The target was ribonuclease VapC from Clostridia, a member of a family of toxins from bacterial toxin–antitoxin systems.

Target sequence: MKVVVDTNIIIDHLRGIPQATKQLQEIENGNFEGLISTVVIMELLAAPKPKISEKRLVAINNLLQIFEHLPVDGQIATVAGNLLSQYRASHGLEPMDALIGATALVNDAVLFTLSKKHFKFIKGLVTIDPYLVEED

Starting minibinder, 63 residues: MSLRDRIRAYLREQGYKDGPDVRYAISLFVQIAKDNDMSPDEGFEFLVRQARTETFKRLMRRQ

Predicted complex (target, then binder):
Amino acid sequence: MKVVVDTNIIIDHLRGIPQATKQLQEIENGNFEGLISTVVIMELLAAPKPKISEKRLVAINNLLQIFEHLPVDGQIATVAGNLLSQYRASHGLEPMDALIGATALVNDAVLFTLSKKHFKFIKGLVTIDPYLVEED
Amino acid sequence: MSLRDRIRAYLREQGYKDGPDVRYAISLFVQIAKDNDMSPDEGFEFLVRQARTETFKRLMRRQ
Repeated sequence: MKVVVDTNIIIDHLRGIPQATKQLQEIENGNFEGLISTVVIMELLAAPKPKISEKRLVAINNLLQIFEHLPVDGQIATVAGNLLSQYRASHGLEPMDALIGATALVNDAVLFTLSKKHFKFIKGLVTIDPYLVEED
Repeated sequence: MSLRDRIRAYLREQGYKDGPDVRYAISLFVQIAKDNDMSPDEGFEFLVRQARTETFKRLMRRQ
């Protein structure tokens, strides 16, 4: 199954949140085909601190290797623009969320996100909060 | 029959071994159906569609 991972799950892992680490381990173990938008890479590196520590930068780079990196190409940008045209005024869809949602739609992927309310109105987009998945 | 039981039976029929990875996949697709307000039939059909993809088959073969 293809999954697009939202920025907050990666941030939670870097903060030591066990549920995020478990989810990323499922991707590393090959239970999912992990996809990441290059805009998520931008968000991770844009931290407002004076500088990202060498240790944190190494951790980010190692983590990013478990994903296929998807650039915002013309197709994704077009889909994102159409999403904003449909949902910005009615539902407050933000440009960054439109790009992440478009990446999932173009790739027929499930979006792993902690912010389902930002996406649930987008027709055809399948989302999951992976922290809510119950153990069998 | 619950959605969970339908998915378990389907994956067994497709030749996947019962184990931690299958149990996690079942719980994941049940939660996807819940998070997207899918009926049990819609949730099952979503899993079947995902199970037909080469990406799903490739990942599940690693077991």

The site combined hydrophobic target residues (M1, F32, V110, V126, I128 and V133) with an acidic tail, E134 to D136. The binder met it mainly through helix 2, supported by helices 3 and 4. All structures and binding outcomes were computed, and none was checked by experiment. Each variant was made from, and compared with, the working design, meaning the best binder so far.

## Variant 1

The binder mutations were S to F at position 27 (helix 2) and Q to N at position 50 (helix 3). S27 had hydrogen-bonded to the target's E134 backbone, and Q50 had rested against target M1. Predicted binding was essentially unchanged, and neither was kept. F27 traded the hydrogen bond for packing against target E134 and E135, while N50 still reached M1. Lost helix 2 contacts with target V133 may have offset any gain.

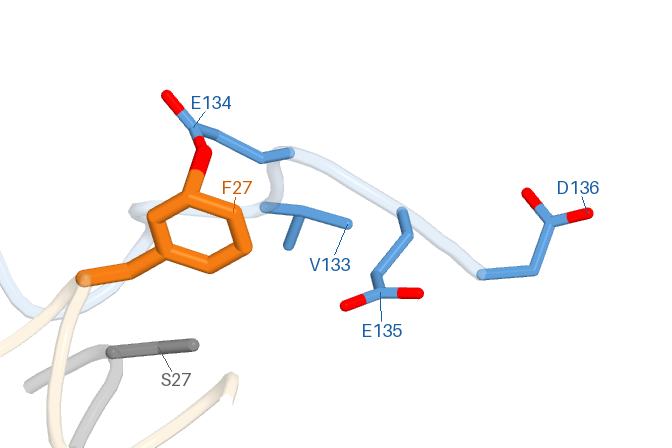
S to F at position 27 beside target V133 to D136, with the old side chain gray, the new one orange and target residues blue. These views use one predicted model apiece and draw its polar contacts as dashes; the description keeps to bonds found in a majority of the models.

## Variant 2

I to M at position 32 (helix 2) was paired with R to F at loop position 62. I32 had packed against target M1 and I128, whereas R62 had only grazed target N29. The variant underperformed in silico and was dropped. It could not be placed reliably on the target, leaving the cause unresolved.

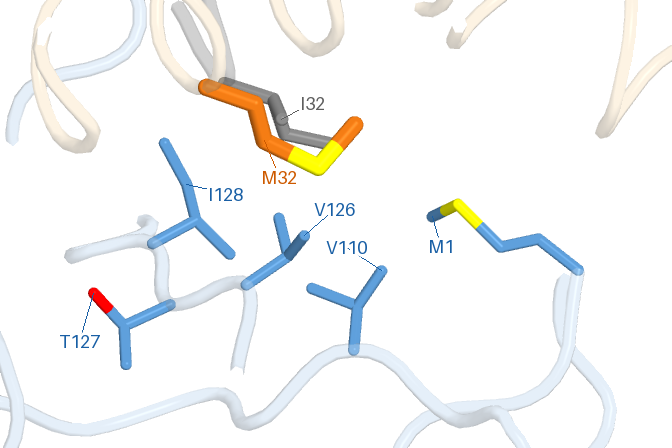
I to M at position 32, with target M1, V110 and V126 to I128.

## Variant 3

Y to L at position 24 replaced a helix 2 ring that lay against target V133. Binding was predicted to be weaker, so tyrosine stayed. A large ring may help seat this helix, but no dependable pose emerged to show it.

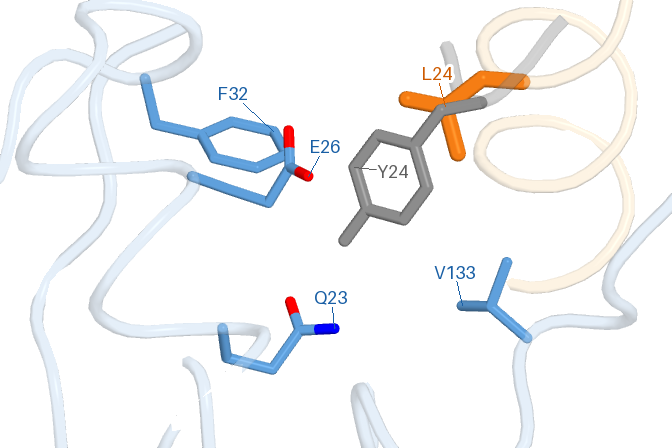
Y to L at position 24, with target Q23, E26, F32 and V133.

## Variant 4

F to S at position 56 removed a helix 4 ring that only brushed target M1. The modelled interface was about as good as before, and the mutation was not retained. Serine was equally peripheral, suggesting that this side chain contributed little.

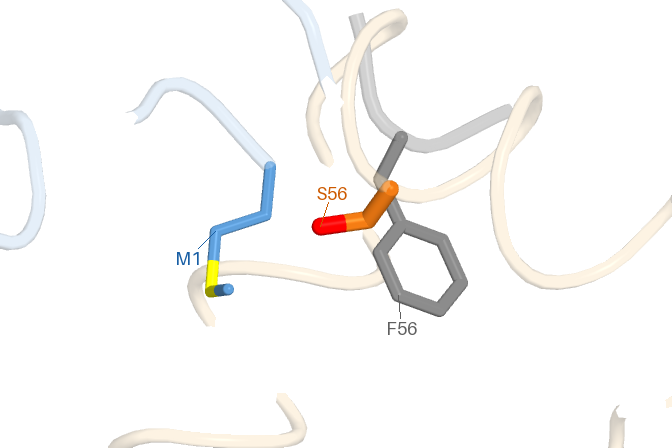
F to S at position 56, with target M1.

## Variant 5

T to S at position 53, in a loop, accompanied T to S at position 55, in helix 4. T53 had made no persistent contact, and T55 had leaned on target E33. This variant was predicted to bind far more tightly and became the working design. Both serines hydrogen-bonded to the target's M1 backbone, and S55 packed against target F32, although binder D35 left target I128. Removing the methyl groups plausibly let the hydroxyls approach the backbone, but neither mutation was tested alone.

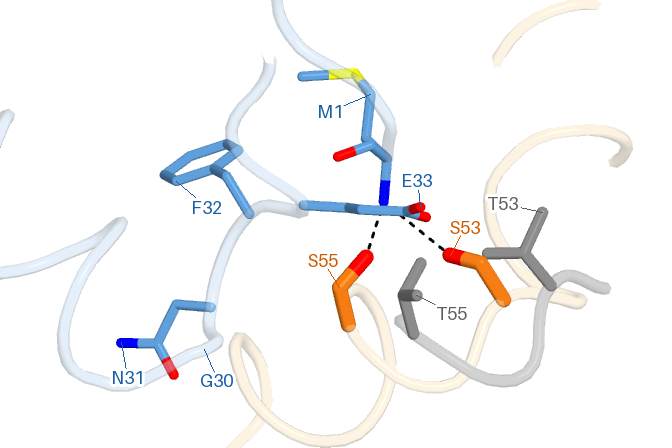
T to S at positions 53 and 55, with target M1 and G30 to E33 and the old binder overlaid on the new pose.

## Variant 6

R to K at position 23 altered a helix 2 residue that touched target D136. The modelled interface deteriorated, and arginine was retained. Lysine kept the charge but made no lasting contact, perhaps because it lacks arginine's reach and broad guanidinium group.

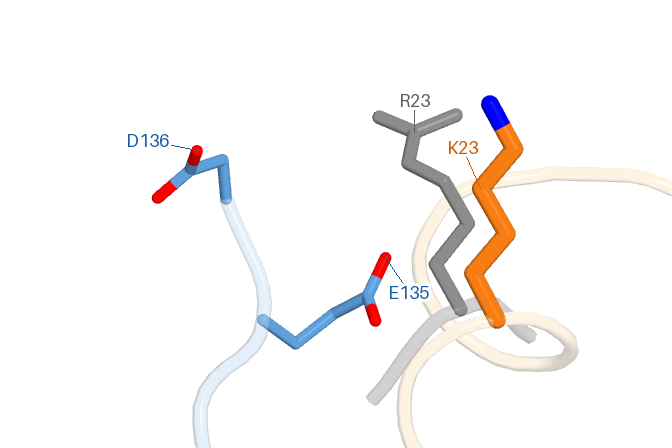
R to K at position 23, with target E135 and D136.

## Variant 7

I to L at position 32 came with R to Y at position 58 (helix 4). I32 had contacted target M1 and I128, and R58 target G30. Predicted binding was far worse, and both were discarded. L32 packed against target V110 and V126 instead, and Y58 scarcely reached G30. Binder S53 lost its hydrogen bond and S55 its contact with target F32, suggesting that altered packing disturbed the serines.

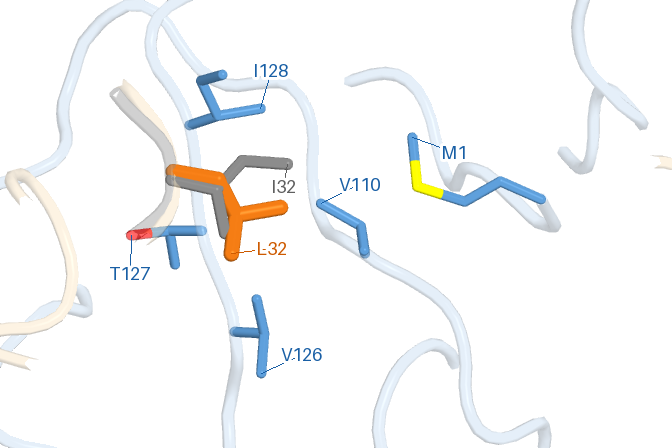
I to L at position 32, with target M1, V110 and V126 to I128.

## Variant 8

S to N at position 27 replaced a serine that, in the working design, hydrogen-bonded to the backbone of target E134 and D136. The variant outperformed in silico and was carried forward. N27 kept only the E134 bond. The salt bridge to target D136 passed from binder R4 to R23, while binder Y24 gained target E135 and binder F46 gained target M1. The benefit may have come from these surrounding adjustments.

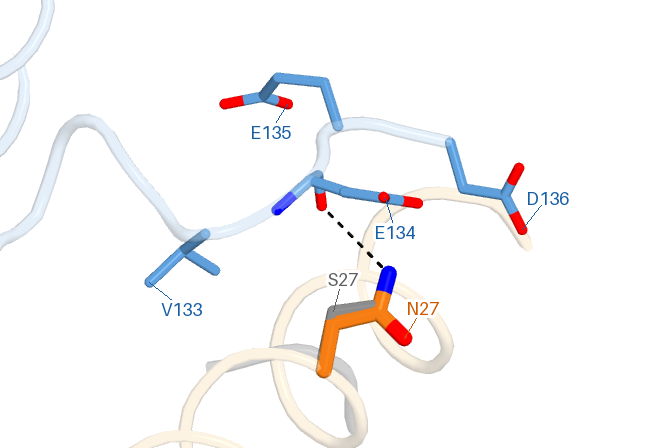
S to N at position 27, with target V133 to D136.

## Variant 9

R to L at position 23 was combined with F to H at position 46 (helix 3). R23 had formed the salt bridge to target D136, and F46 had covered target M1, V110 and V126. By the model, this variant was much less likely to bind, and it was set aside. L23 touched D136 without pairing charges, and the more polar H46 hardly met the valines. Either loss could have contributed.

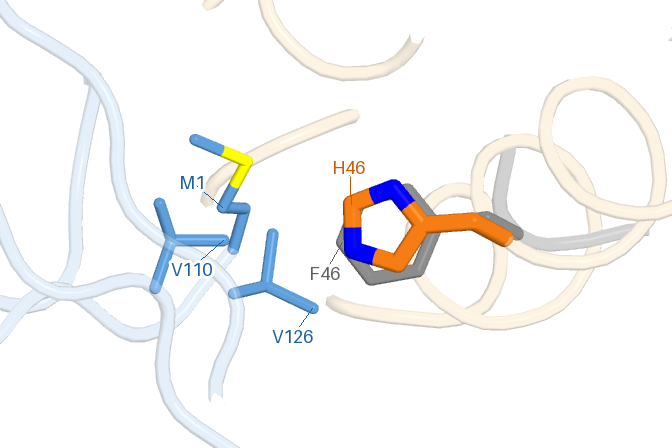
F to H at position 46, with target M1, V110 and V126.

## Variant 10

L to M at position 59 changed a helix 4 residue lying against target N31 and F32. The variant was predicted to bind more weakly, so leucine remained. Methionine kept both contacts, but others disappeared, including the salt bridge from binder R62 to target E135. With some packing also gained, the contacts offered no clear explanation.

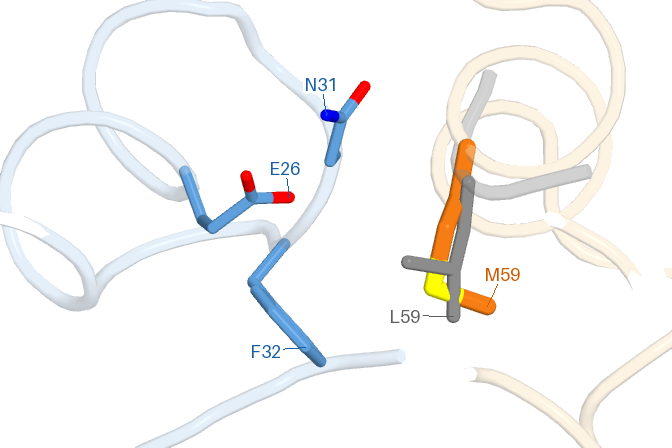
L to M at position 59, with target E26, N31 and F32.

## Variant 11

Helix 2 received L to V at position 28 and Q to T at position 31. L28 had contacted target F32 and V133, and Q31 target I128 and V133. The modelled interface deteriorated sharply, and neither was kept. Both replacements retained those partners, but binder R23 lost its salt bridge amid other shifts. Two β-branched residues, which generally suit helices poorly, may have unsettled helix 2.

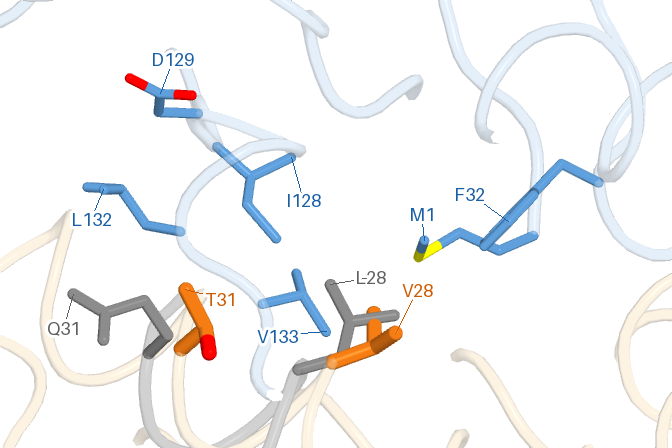
L to V at position 28 and Q to T at position 31, with target F32, I128, L132 and V133.

## Variant 12

D to E at position 35 (helix 2) was joined by R to N at position 58. D35 had formed a salt bridge with target K116, and R58 had touched target G30. The variant was predicted to bind better and became the working design. E35 gave up the bridge, packed against target I128 and hydrogen-bonded to the target's D129 backbone. N58 bonded to the G30 backbone and also touched target N31. Together, these contacts apparently outweighed the lost charge pair.

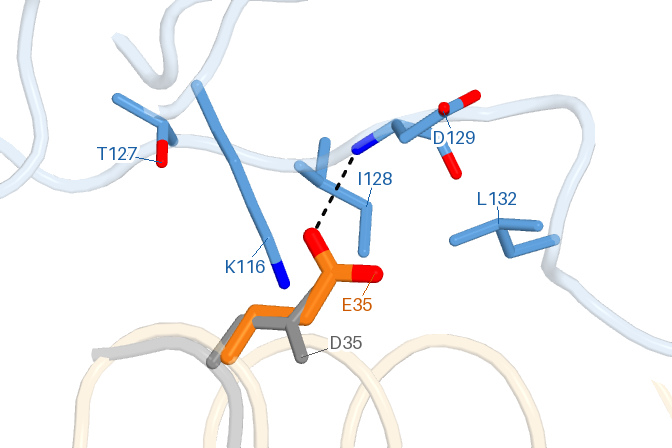
D to E at position 35, with target K116, I128 and D129.

## Variant 13

N to S at position 27, a reversion, accompanied R to Q at position 62. N27 had bonded to the target's E134 backbone. R62 by then touched target N31 and formed salt bridges with target E26 and E135, despite the like charge of target K22 nearby. The pair underperformed in silico and was dropped. S27 preserved the backbone bond, but Q62 merely skimmed N31. Losing both bridges probably mattered, though the reversion may also have contributed.

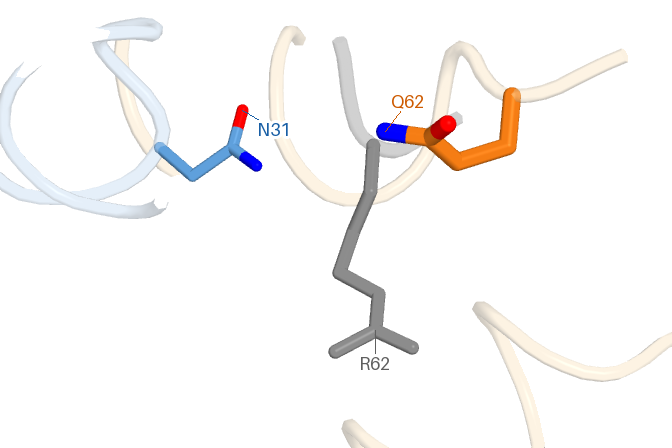
R to Q at position 62, with target N31 and the old binder overlaid on the new pose.

## Variant 14

Two loop residues changed, M to F at position 38 and Q to N at position 63. M38 had sat against target V126, and Q63 had grazed target N29 and N31. Predicted binding stayed about level, and the working design stood. F38 occupied the same valine and N63 had no stable partner, consistent with little net change.

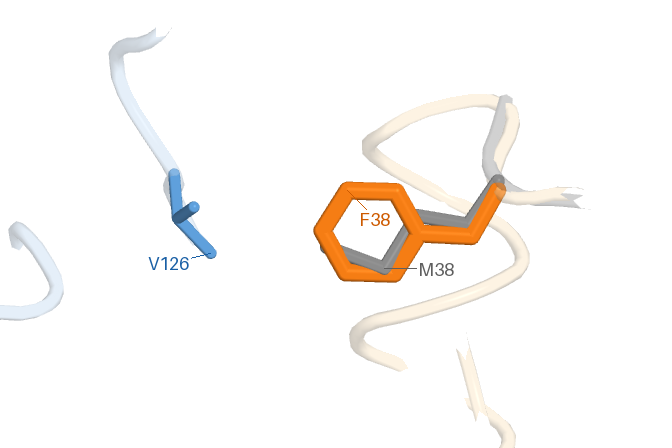
M to F at position 38, with target V126.

## Variant 15

R to K at position 49 altered a helix 3 residue with no consistent target contact. The variant performed comparably in silico and was not adopted. K49 formed a salt bridge with target D108, whose benefit may have been cancelled by the cost of shedding water.

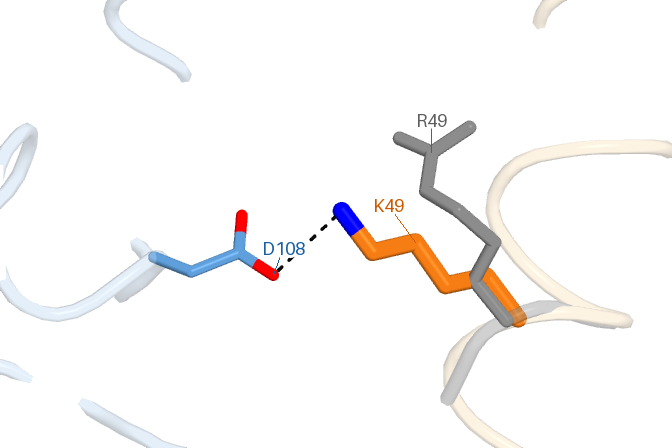
R to K at position 49, with target D108.

## Variant 16

Y to F at position 24 came with F to L at position 46. Y24 had contacted target V133 and E135, and F46 target M1, V110 and V126. The variant was predicted to bind far more weakly and was discarded. F24 retained both partners, whereas L46 only brushed V126. This pointed to lost hydrophobic coverage, as in variant 9, although position 46 was never changed alone.

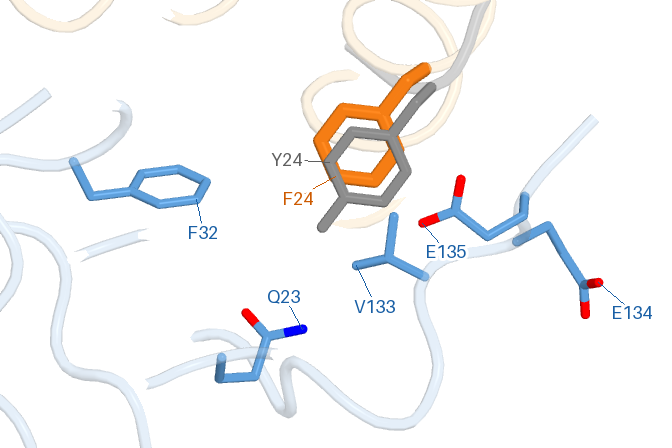
Y to F at position 24, with target Q23, F32 and V133 to E135.

## Variant 17

D to G at position 21 (helix 2) was paired with M to F at position 38. D21 had lacked a regular target partner, and M38 had touched target V126. The modelled interface improved, and both were kept. G21 likewise had no partner, and F38 stayed on V126. Binder Y24, N27 and N58 gained contacts with target F32, E134 and the N29 backbone, respectively. Since F38 brought no gain in variant 14, removing a negative charge from a helix facing the acidic tail may have helped, but neither mutation was isolated.

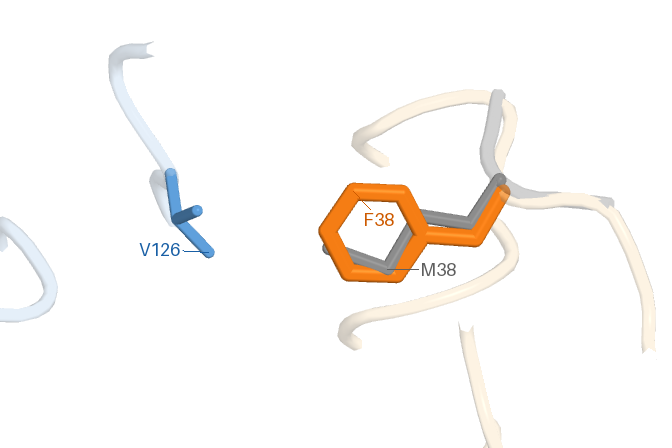
M to F at position 38, with target V126.

## The final design

Variant 17 was the best overall and was predicted to bind far better than the starting binder. It carried the new residues G21, N27, E35, F38, S53, S55 and N58.

Final sequence: MSLRDRIRAYLREQGYKDGPGVRYAINLFVQIAKENDFSPDEGFEFLVRQARSESFKNLMRRQ

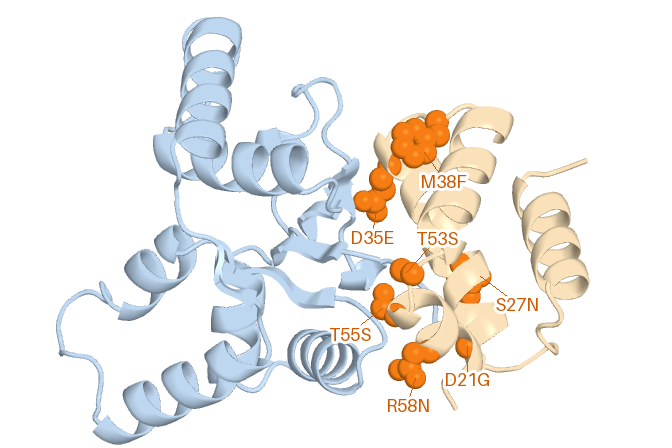
The final complex, with the target pale blue, the binder pale orange and side chains that differ from the start as orange spheres.

The predictions favored a hydrophobic center, with binder Y24 and L28 against target F32 and V133, binder I32 against target M1 and I128, and binder F46 over target V110 and V126. Position 38 accommodated methionine or phenylalanine. Around this center, they favored polar side chains that reached the target backbone: serines at 53 and 55, asparagines at 27 and 58, and glutamate at 35, alongside the unchanged N36. Arginines at 23 and 62 paired with the acidic tail.

The predictions argued against lysine at 23, leucine at 24 and methionine at 59. Less directly, because the evidence came from paired mutations, they also disfavored replacing binder I32 or R62, placing a smaller or more polar residue at 46, and introducing β-branched residues at 28 and 31.